# Designing an antibody Fv against serine O-acetyltransferase

The target, serine O-acetyltransferase from Sphingomonas sp.: MSAWRADLVACGRRPSVGQATVAWFLSPGFALACHYRAAHWAVARGRWGRVLALLIERRMIARFGCHVSAQARIGPGVRFPHPLGIVIGEGGFVGSRATIYQGVTLGRRWVEVADYPRLGDGVTLFCGATLLGAVFVPDGETIGAQRLMLGAAGREAASGARSPRAAAGLPV

The starting antibody Fv: VH: EVKLVESGGGLVQPGGSLSLSCAASGFTFSEYHMTWVRQPPGKALEWLALIKSKEFIYTTEYSASVKGRFTISRDNSQSILYLQMNALRAEDSATYYCTRYDVFETKMDYWGQGTTLTVSS VL: DIQMTQSPASLSVSVGETVTITCRATKNVENFLAWYQQKQGRSPQLLVYAADNLADGVPSRFSGSGSGTQFSLRINSLQSEDFGNYYCQHNLDRPWTFGGGTKLEIK

Co-folded model of the target and the binder:
Amino acid sequence: MSAWRADLVACGRRPSVGQATVAWFLSPGFALACHYRAAHWAVARGRWGRVLALLIERRMIARFGCHVSAQARIGPGVRFPHPLGIVIGEGGFVGSRATIYQGVTLGRRWVEVADYPRLGDGVTLFCGATLLGAVFVPDGETIGAQRLMLGAAGREAASGARSPRAAAGLPV
Amino acid sequence: EVKLVESGGGLVQPGGSLSLSCAASGFTFSEYHMTWVRQPPGKALEWLALIKSKEFIYTTEYSASVKGRFTISRDNSQSILYLQMNALRAEDSATYYCTRYDVFETKMDYWGQGTTLTVSS
Amino acid sequence: DIQMTQSPASLSVSVGETVTITCRATKNVENFLAWYQQKQGRSPQLLVYAADNLADGVPSRFSGSGSGTQFSLRINSLQSEDFGNYYCQHNLDRPWTFGGGTKLEIK
């Protein structure tokens, strides 16, 4: 659970409790990351931990207009330059050193299919980028503003339909 | 108990080939990145290759010193990591270690005992 | 590529002393830095990860510090089992690179 120190260093600060306290008040992106880290820690700690995680998620929504699920897996060193309107669903899987701008969504493509995006290390998602379903983003990639990427495999498996794009692993 | 055991080292001639394996146990193998690191006798460690976990669809990366000659692969059903080494050179002589990499803790936390490759001219 | 410069290359010290080993990166590696101990004839063992976190089972006399381009490993009250080689390693971008090592010997 040392990821908050990496998040702090990613903001350009020394990894100390004093610097974390300053960043909590002065760096809202770090504060969002801390809410996620606390919720993620809590969600693994039984019934009361799950309740605490839900309360932290509610505070996250109320304070930032963001919902980063406690169940999401986000590597250390995450940056949120503008922590506004970000949604990362419970199956989101993000490597280390990601930079996630405002209005980004990582979620399901289909309500009934629990497939989520998986992002490598050092990925940058520019504002409004929307990744839905089983989308894979390689290390170091930059996803442009307002880009829509859709995973195909889950709905097509559920519907019984086949798609050449899904068979090739391409976004739909 | 996490355990990594390398095997397959030996003596080869320059230009030859050899395949190393690493048997993994005590953890869910497919959930971790796996790496190979080597150490020439009396020298520092050198990272060689990485193969990613299932979540990253097992993509691979190589150091420049071995790219094109070495191939990292994994058998997730048997929990075995492989390193296929081709076009071997004298400078490839080293002890080879497999290691497990935890993306979220950013650590290579478990190392095997190593297997030794000697490339003699 | 990011290069790691480790100093000193060797130290000759007595049991009970405190030593500090330093590591400099050519580029900001944030806190993605690890320290390893390798005793003669053995495989490396993780001591410190993410610059300042002790690995499981590592005695509290070991500590890591630093961020960015400069890092230190400190060993307080050195014990006879602490002699051997020490390596730093960054794990920011691939290729991951190791320092040249520090040999810690009994005086």
């Amino acid at each position: 659970m040392s990821a908050w120190r990496a998040d702090l260093v990613a903001c350009g600060r020394r990894p100390s409790v004093g610097q974390a306290t300053v960043a909590w008040f002065l760096s809202p992106g770090f504060a969002l990351a801390c809410h996620y880290r606390a919720a993620h820690w809590a969600v693994a700690r039984g019934r009361w931990g799950r309740v605490l995680a839900l309360l932290i998620e509610r505070r996250m929504i109320a304070r930032f207009g963001c919902h980063v699920s406690a169940q999401a897996r986000i590597g250390p060193g995450v940056r949120f330059p503008h922590p506004l309107g970000i949604v990362i669903g419970e199956g989101g899987f993000v490597g280390s050193r990601a930079t996630i701008y405002q209005g980004v969504t990582l979620g399901r493509r289909w309500v009934e299919v629990a497939d989520y995006p998986r992002l490598g290390d050092g990925v940058t998602l520019f504002c409004g980028a929307t990744l839905l379903g089983a989308v894979f983003v390689p290390d170091g990639e930059t996803i442009g503003a307002q880009r829509l990427m859709l995973g195909a495999a889950g709905r097509e498996a559920a519907s019984g339909a086949r798609s050449p794009r899904a068979a090739a692993g391409l976004p739909v | 108990e996490v355990k990594l055991v390398e095997s397959g080292g030996g003596l080869v001639q320059p230009g030859g080939s050899l395949s190393l394996s690493c048997a993994a146990s005590g953890f869910t193998f497919s959930e971790y990145h796996m790496t190979w690191v080597r150490q020439p006798p009396g020298k520092a460690l050198e990272w060689l290759a990485l193969i990613k976990s299932k979540e990253f669809i097992y993509t691979t990366e190589y150091s420049a010193s071995v790219k094109g000659r070495f191939t990292i692969s994994r058998d997730n059903s048997q929990s075995i990591l492989y390193l296929q080494m081709n076009a071997l050179r004298a400078e490839d002589s080293a002890t080879y270690y497999c290691t497990r990499y935890d993306v979220f803790e950013t650590k290579m936390d478990y190392w095997g005992q190593g297997t030794t490759l000697t490339v003699s001219s | 590529d990011i290069q790691m410069t480790q100093s000193p290359a060797s130290l000759s010290v007595s049991v009970g002393e405190t030593v500090t080993i330093t590591c400099r990166a050519t580029k900001n590696v944030e806190n993605f830095l690890a320290w390893y101990q390798q005793k003669q004839g053995r495989s490396p063992q993780l001591l410190v990860y993410a610059a300042d976190n002790l690995a499981d089972g590592v005695p509290s006399r070991f500590s890591g510090s630093g961020s960015g381009t400069q890092f230190s490993l400190r060993i307080n009250s050195l014990q006879s089992e602490d002699f051997g080689n020490y390596y730093c390693q960054h794990n920011l971008d691939r290729p991951w690179t190791f320092g040249g090592g520090t040999k810690l010997e009994i005086k």

At the start, the heavy chain lies against target Phe93 and Phe136, while the light chain reaches target Arg5, Val9, Pro76 and Arg97. Both chains form salt bridges to target Asp139. Residues are numbered sequentially along each chain, not by an antibody scheme.

All structures and effects here come from computation, not experiment. Each trial is built on, and compared with, the best design so far.

## The CDR2 loops

Trial 1. Suppose the budget covers only variants that improve binding. Does heavy-chain p.Lys54Pro with light-chain p.Asn53Asp qualify?

Prediction: It qualifies; binding goes up, and both mutations are kept. Heavy-chain Lys54 only grazes target Arg118, and proline makes no lasting contact. Light-chain Asn53 hydrogen-bonds to target Ser2 and Arg5, whereas aspartate concentrates on Ser2, resting against it and hydrogen-bonding to it, backbone included. A carboxylate is a good acceptor, which may help, but this trial cannot separate the mutations.

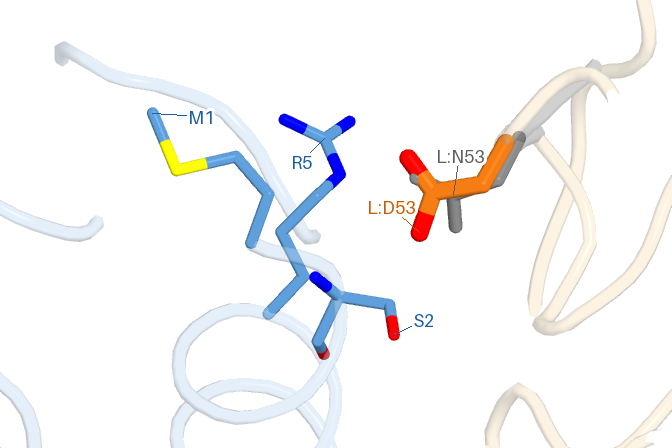
Light-chain p.Asn53Asp beside target Met1, Ser2 and Arg5, with the old side chain gray, the new one orange and target residues blue. These views use one predicted model apiece and draw its polar contacts as dashes; the discussion ignores those that don't recur across predictions.

Trial 2. Consider heavy-chain p.Ile57Val. Does it raise, lower or preserve binding?

Prediction: It preserves it, and isoleucine stays. Both branched, nonpolar side chains lean on target Phe136, so the extra carbon of isoleucine seems to add little.

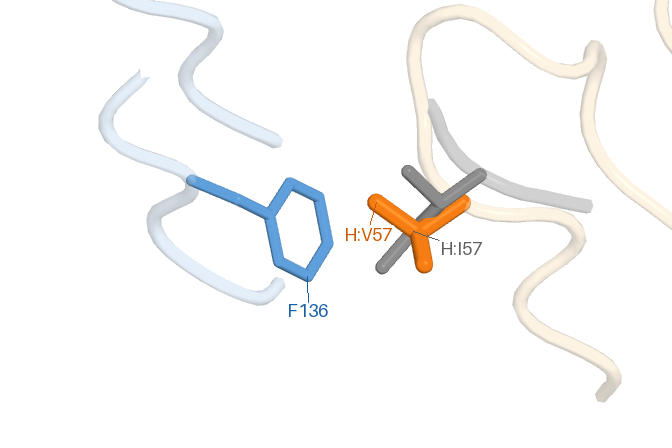
Heavy-chain p.Ile57Val beside target Phe136.

## The charges of CDR-L3

Trial 3. Is light-chain p.Asp93Asn bad news for binding?

Prediction: No, good news: binding rises, and the mutation is carried forward. Light-chain Asp93 forms a salt bridge with target Arg97, which the neutral asparagine only brushes. Light-chain Asn31 also loses touch with target Val9. These losses do not explain the gain, though a charged group can cost more to strip of water than its salt bridge repays.

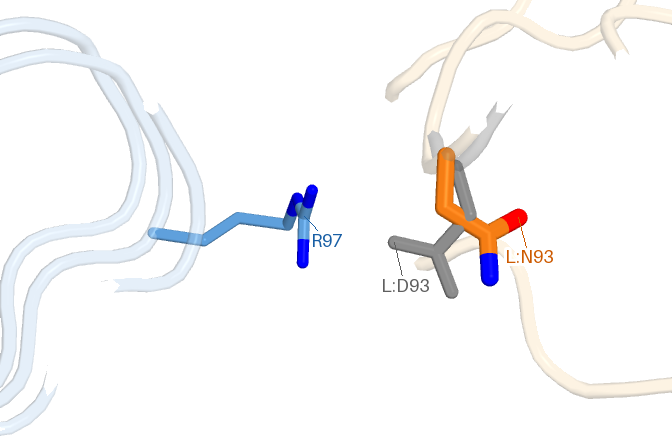
Light-chain p.Asp93Asn beside target Arg97.

Trial 4. Does light-chain p.Arg94Tyr compromise binding?

Prediction: Yes, binding is compromised, so arginine stays. Light-chain Arg94 pairs with target Asp121 and Asp139, and tyrosine hardly reaches either. Heavy-chain Lys52 picks up a salt bridge to target Asp121, evidently without making up the difference. This acidic patch appears to favor a long, positively charged partner.

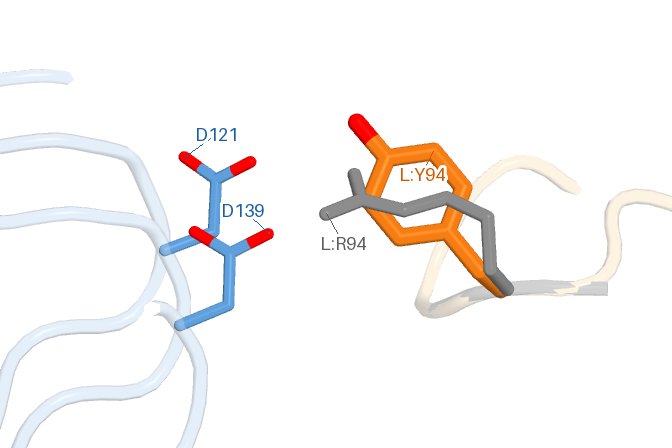
Light-chain p.Arg94Tyr beside target Asp121 and Asp139.

## The edge of CDR-H2 and the area around target Arg97

Trial 5. Does heavy-chain p.Pro54Met earn a place among variants that improve binding?

Prediction: It doesn't; binding is flat, and proline stays. Proline has no stable partner on the target, and methionine merely skims target Arg118. The position seems too peripheral for a longer nonpolar side chain to matter.

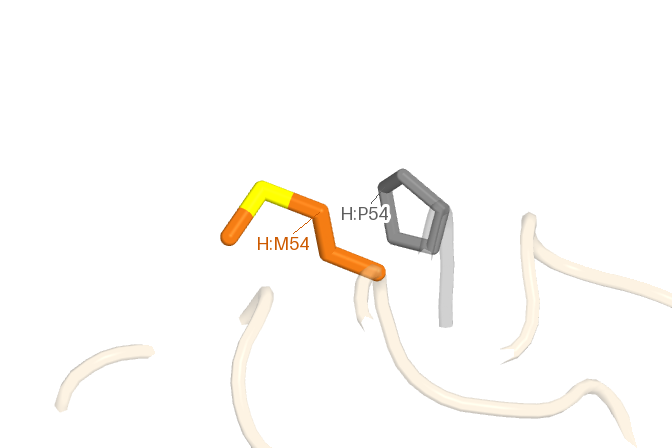
Heavy-chain p.Pro54Met, with no target residue close enough to be drawn.

Trial 6. Take light-chain p.Phe32Tyr. Does binding rise, fall or hold?

Prediction: It falls sharply, and the mutation is dropped. Light-chain Phe32 nestles against target Pro76, Ser96 and Arg97. Tyrosine keeps the Arg97 contact and hydrogen-bonds to the backbone of Pro76, but gives up the close fit against Pro76 and Ser96. Light-chain Glu30 also loses a salt bridge to target Arg79, although that one comes and goes in neutral trials too. The added hydroxyl probably pushes the ring out of a snug spot.

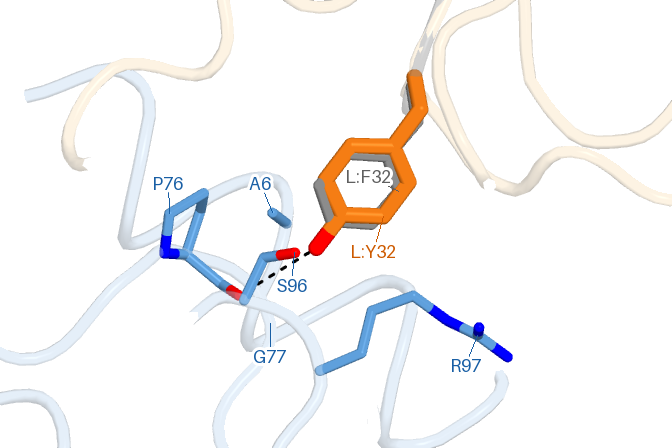
Light-chain p.Phe32Tyr among target Ala6, Pro76, Gly77, Ser96 and Arg97.

Trial 7. Frankly, is light-chain p.Leu92Tyr bad news?

Prediction: No, binding rises, and tyrosine joins the best design so far. Both residues lie against target Arg97 and hydrogen-bond to it through the backbone, so the kinds of contact do not account for the gain. A plausible reason is that a flat aromatic ring offers arginine a better surface than leucine does.

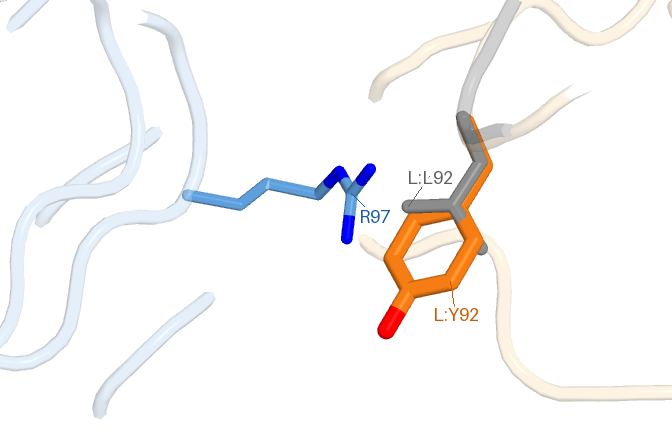
Light-chain p.Leu92Tyr beside target Arg97.

Trial 8. Is binding compromised by light-chain p.Tyr92Phe?

Prediction: No, binding is intact, but with no clear gain tyrosine stays. Phenylalanine keeps both the packing and the backbone hydrogen bond with target Arg97. This suggests that the ring matters and the hydroxyl is dispensable.

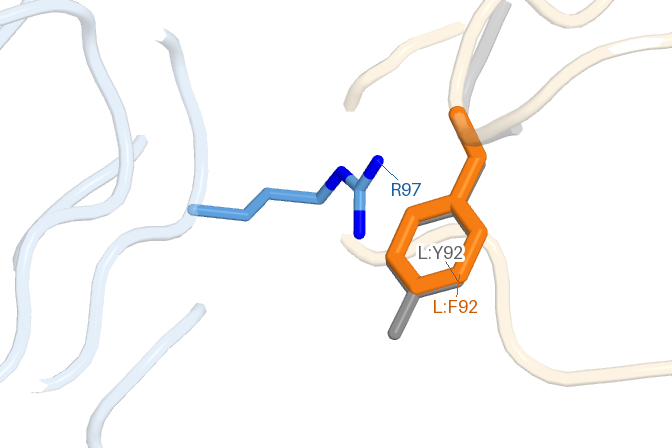
Light-chain p.Tyr92Phe beside target Arg97.

## CDR-H2 and CDR-L3

Trial 9. If only improvements are worth making, does heavy-chain p.Lys52Leu qualify?

Prediction: It doesn't; binding goes down steeply, and lysine stays. Heavy-chain Lys52 forms a salt bridge with target Asp139, while the shorter, uncharged leucine finds no steady partner. Contacts gained elsewhere, such as heavy-chain Ile57 with target Leu170, do not compensate. The acidic patch again seems to need a positive charge.

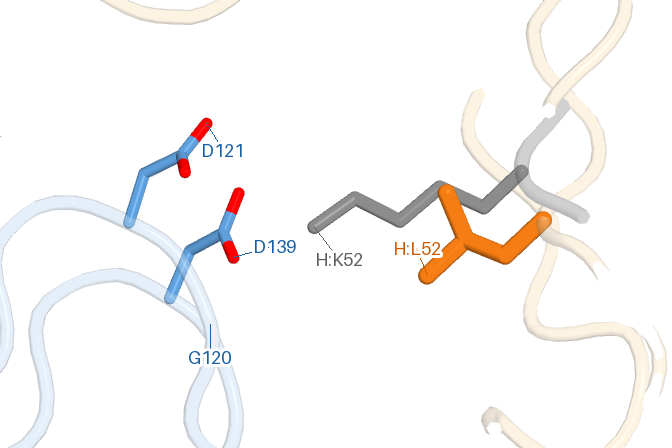
Heavy-chain p.Lys52Leu near target Gly120, Asp121 and Asp139.

Trial 10. Consider heavy-chain p.Ile57Val in the present background. Does it raise, lower or preserve binding?

Prediction: It preserves it, and isoleucine is again retained. Valine still covers target Phe136, and neighboring heavy-chain Phe56 gains contact with target Arg118 to no evident benefit. Either nonpolar residue appears to serve.

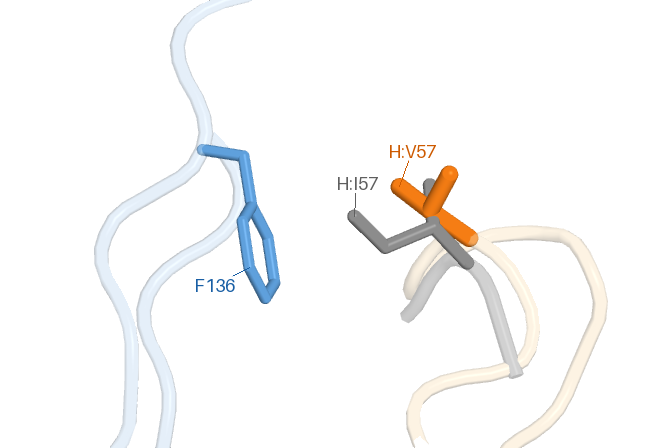
Heavy-chain p.Ile57Val next to target Phe136.

Trial 11. Does light-chain p.Asn91Asp spell trouble for binding?

Prediction: No, it is neutral news, and asparagine stays. Neither side chain has a lasting contact with the target. The new negative charge probably sits too far from target Arg97 to be of use.

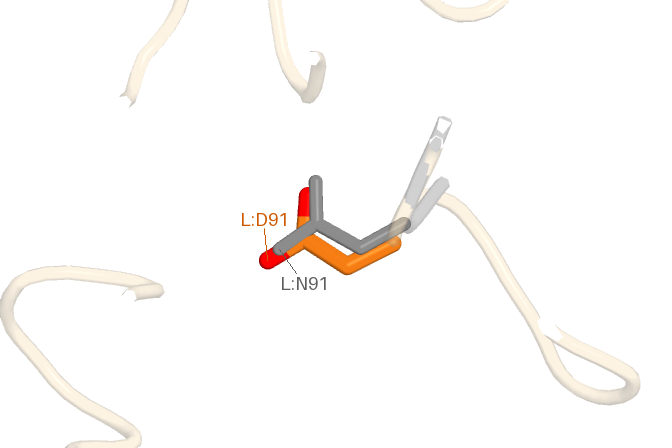
Light-chain p.Asn91Asp, with no target residue close enough to be drawn.

Trial 12. Do heavy-chain p.Pro54Lys and light-chain p.Tyr92Phe together compromise binding?

Prediction: No, binding is intact, and neither is adopted. The restored heavy-chain lysine, like proline, makes no steady contact, and light-chain Phe92 holds target Arg97 as tyrosine does. Heavy-chain Glu55 loses its salt bridge to target Arg73 at no apparent cost. Since p.Tyr92Phe is neutral alone, undoing the proline seems neutral too, which points indirectly to light-chain Asp53 as the source of the gain in trial 1.

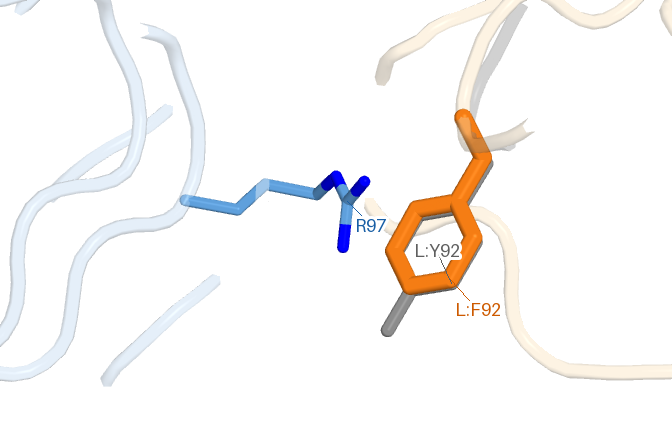
Light-chain p.Tyr92Phe next to target Arg97.

## Across the light-chain and heavy-chain contacts

Trial 13. On a budget reserved for better binders, does light-chain p.Glu30Asp with light-chain p.Arg94Val qualify?

Prediction: It doesn't; binding goes down, and both are set aside. Light-chain Asp30 touches target Val9 just as glutamate does. Valine, however, loses the salt bridges that light-chain Arg94 makes to target Asp121 and Asp139. Given trial 4, that loss is the likelier cause, although the pair is not separated.

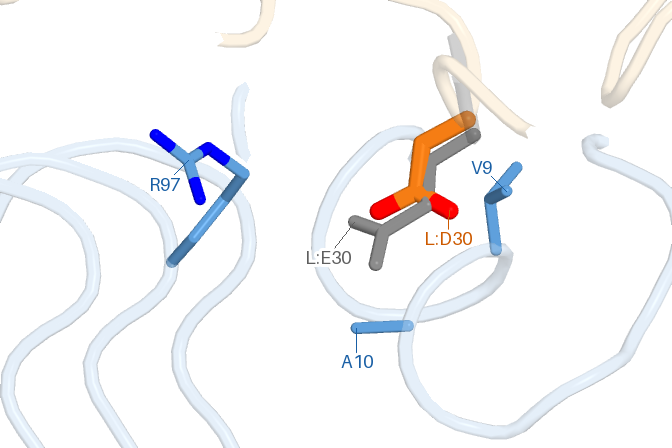
Light-chain p.Glu30Asp near target Val9, Ala10 and Arg97.

Trial 14. Take heavy-chain p.Phe104Leu with light-chain p.Tyr92His. Do they raise, lower or preserve binding?

Prediction: They lower it, and neither is kept. Heavy-chain Phe104 spans target Arg73, Ile74 and Phe93, and the smaller leucine no longer reaches Ile74. Light-chain His92 still rests on target Arg97 but loses the backbone hydrogen bond, while light-chain Asn93 gains a hydrogen bond to that arginine. Either mutation, or both, could be responsible.

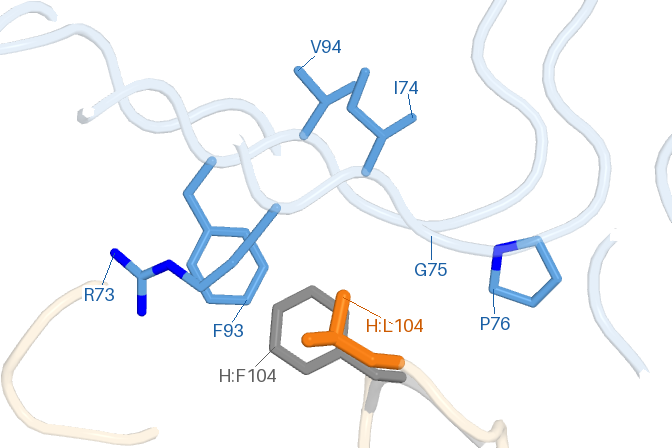
Heavy-chain p.Phe104Leu among target Arg73, Ile74, Gly75, Pro76, Phe93 and Val94.

Trial 15. Is heavy-chain p.Glu55Trp with light-chain p.Tyr92Trp bad news for binding?

Prediction: Yes, binding suffers, and the pair is dropped. Heavy-chain Glu55 forms salt bridges with target Arg73 and Arg118 and touches target Phe93, whereas tryptophan only lies against Arg118. Light-chain Trp92 keeps tyrosine's contacts with target Arg97. The visible losses are on the heavy chain, but the bulkier light-chain ring may also fit less well.

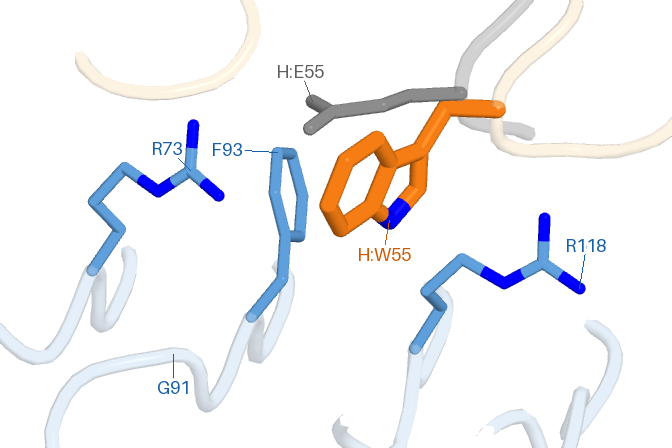
Heavy-chain p.Glu55Trp near target Arg73, Gly91, Phe93 and Arg118.

Trial 16. Is binding compromised by heavy-chain p.Glu55Tyr with heavy-chain p.Phe56Leu?

Prediction: No, binding is intact, and the best design so far is unchanged. Heavy-chain Tyr55 gives up glutamate's salt bridges, but hydrogen-bonds to target Arg73, sits against Arg73 and Phe93, and makes a backbone hydrogen bond with target Arg118. Heavy-chain Leu56 keeps phenylalanine's contacts with target Phe93 and Phe136 and adds Arg118 and Gly120. Hydrogen bonds and packing can apparently stand in for charge here, at least in this combination.

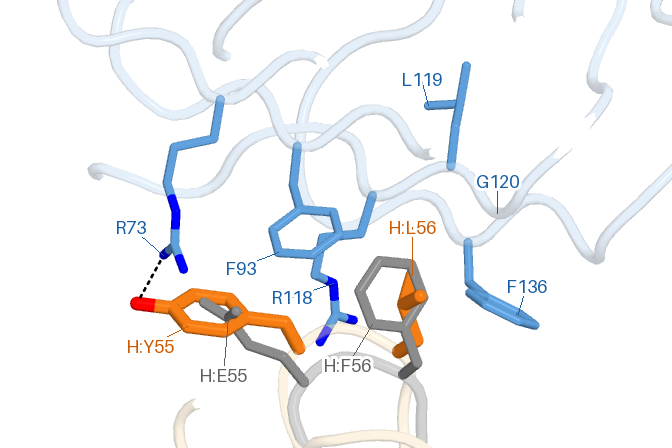
Heavy-chain p.Phe56Leu and p.Glu55Tyr among target Arg73, Phe93, Arg118, Leu119, Gly120 and Phe136.

Trial 17. If a variant must improve binding to be worth its cost, does light-chain p.Tyr92Gly qualify?

Prediction: It doesn't; binding drops by a wide margin, and tyrosine stays. Glycine scarcely meets target Arg97, losing both the packing and the backbone hydrogen bond. A new hydrogen bond from light-chain Asn93 to that arginine does not rescue it. The side chain probably both covers the arginine and steadies the loop, which glycine leaves more flexible.

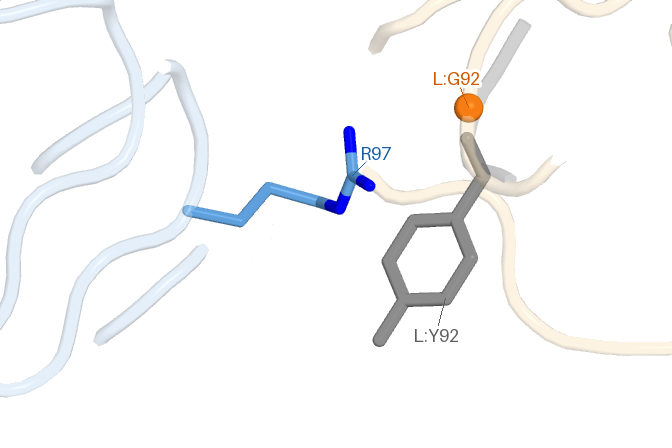
Light-chain p.Tyr92Gly beside target Arg97.

## The interface as a whole

Which design is best overall?

Prediction: The one from trial 7, which carries heavy-chain p.Lys54Pro and light-chain p.Asn53Asp, p.Leu92Tyr and p.Asp93Asn. It is predicted to bind far better than the starting design, and its interface is modelled with confidence.

Its sequence: VH: EVKLVESGGGLVQPGGSLSLSCAASGFTFSEYHMTWVRQPPGKALEWLALIKSPEFIYTTEYSASVKGRFTISRDNSQSILYLQMNALRAEDSATYYCTRYDVFETKMDYWGQGTTLTVSS VL: DIQMTQSPASLSVSVGETVTITCRATKNVENFLAWYQQKQGRSPQLLVYAADDLADGVPSRFSGSGSGTQFSLRINSLQSEDFGNYYCQHNYNRPWTFGGGTKLEIK

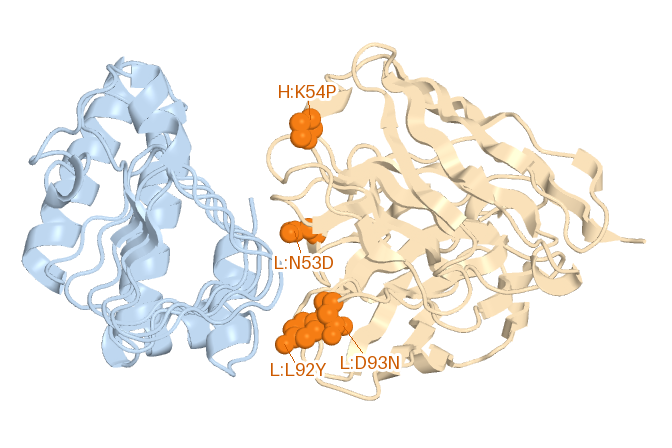
The whole final complex, with the target pale blue, the binder pale orange and the side chains that differ from the start shown as orange spheres.

What does this target want from a binder?

The predictions favor long, positive side chains facing target Asp121 and Asp139, supplied by heavy-chain Lys52 and light-chain Arg94. Around target Arg97, they favor phenylalanine at light-chain 32, tyrosine or phenylalanine at light-chain 92, and neutral asparagine over aspartate at light-chain 93. Aspartate at light-chain 53 probably suits target Ser2.

Target Phe93 and Phe136 are met by nonpolar side chains at heavy-chain 56, 57 and 104. Isoleucine and valine do equally well at 57, while the case for phenylalanine at 104 rests on a paired trial. Facing target Arg73 and Arg118, heavy-chain 55 can be glutamate, or tyrosine when leucine is its neighbor at 56. Heavy-chain 54 and light-chain 91 tolerate the changes tried.

The predictions argue against removing either positive charge at the acidic patch, adding a hydroxyl to light-chain Phe32, or stripping the side chain from light-chain 92. With less certainty, they also disfavor tryptophan at heavy-chain 55 and histidine or tryptophan at light-chain 92, all tried only in pairs.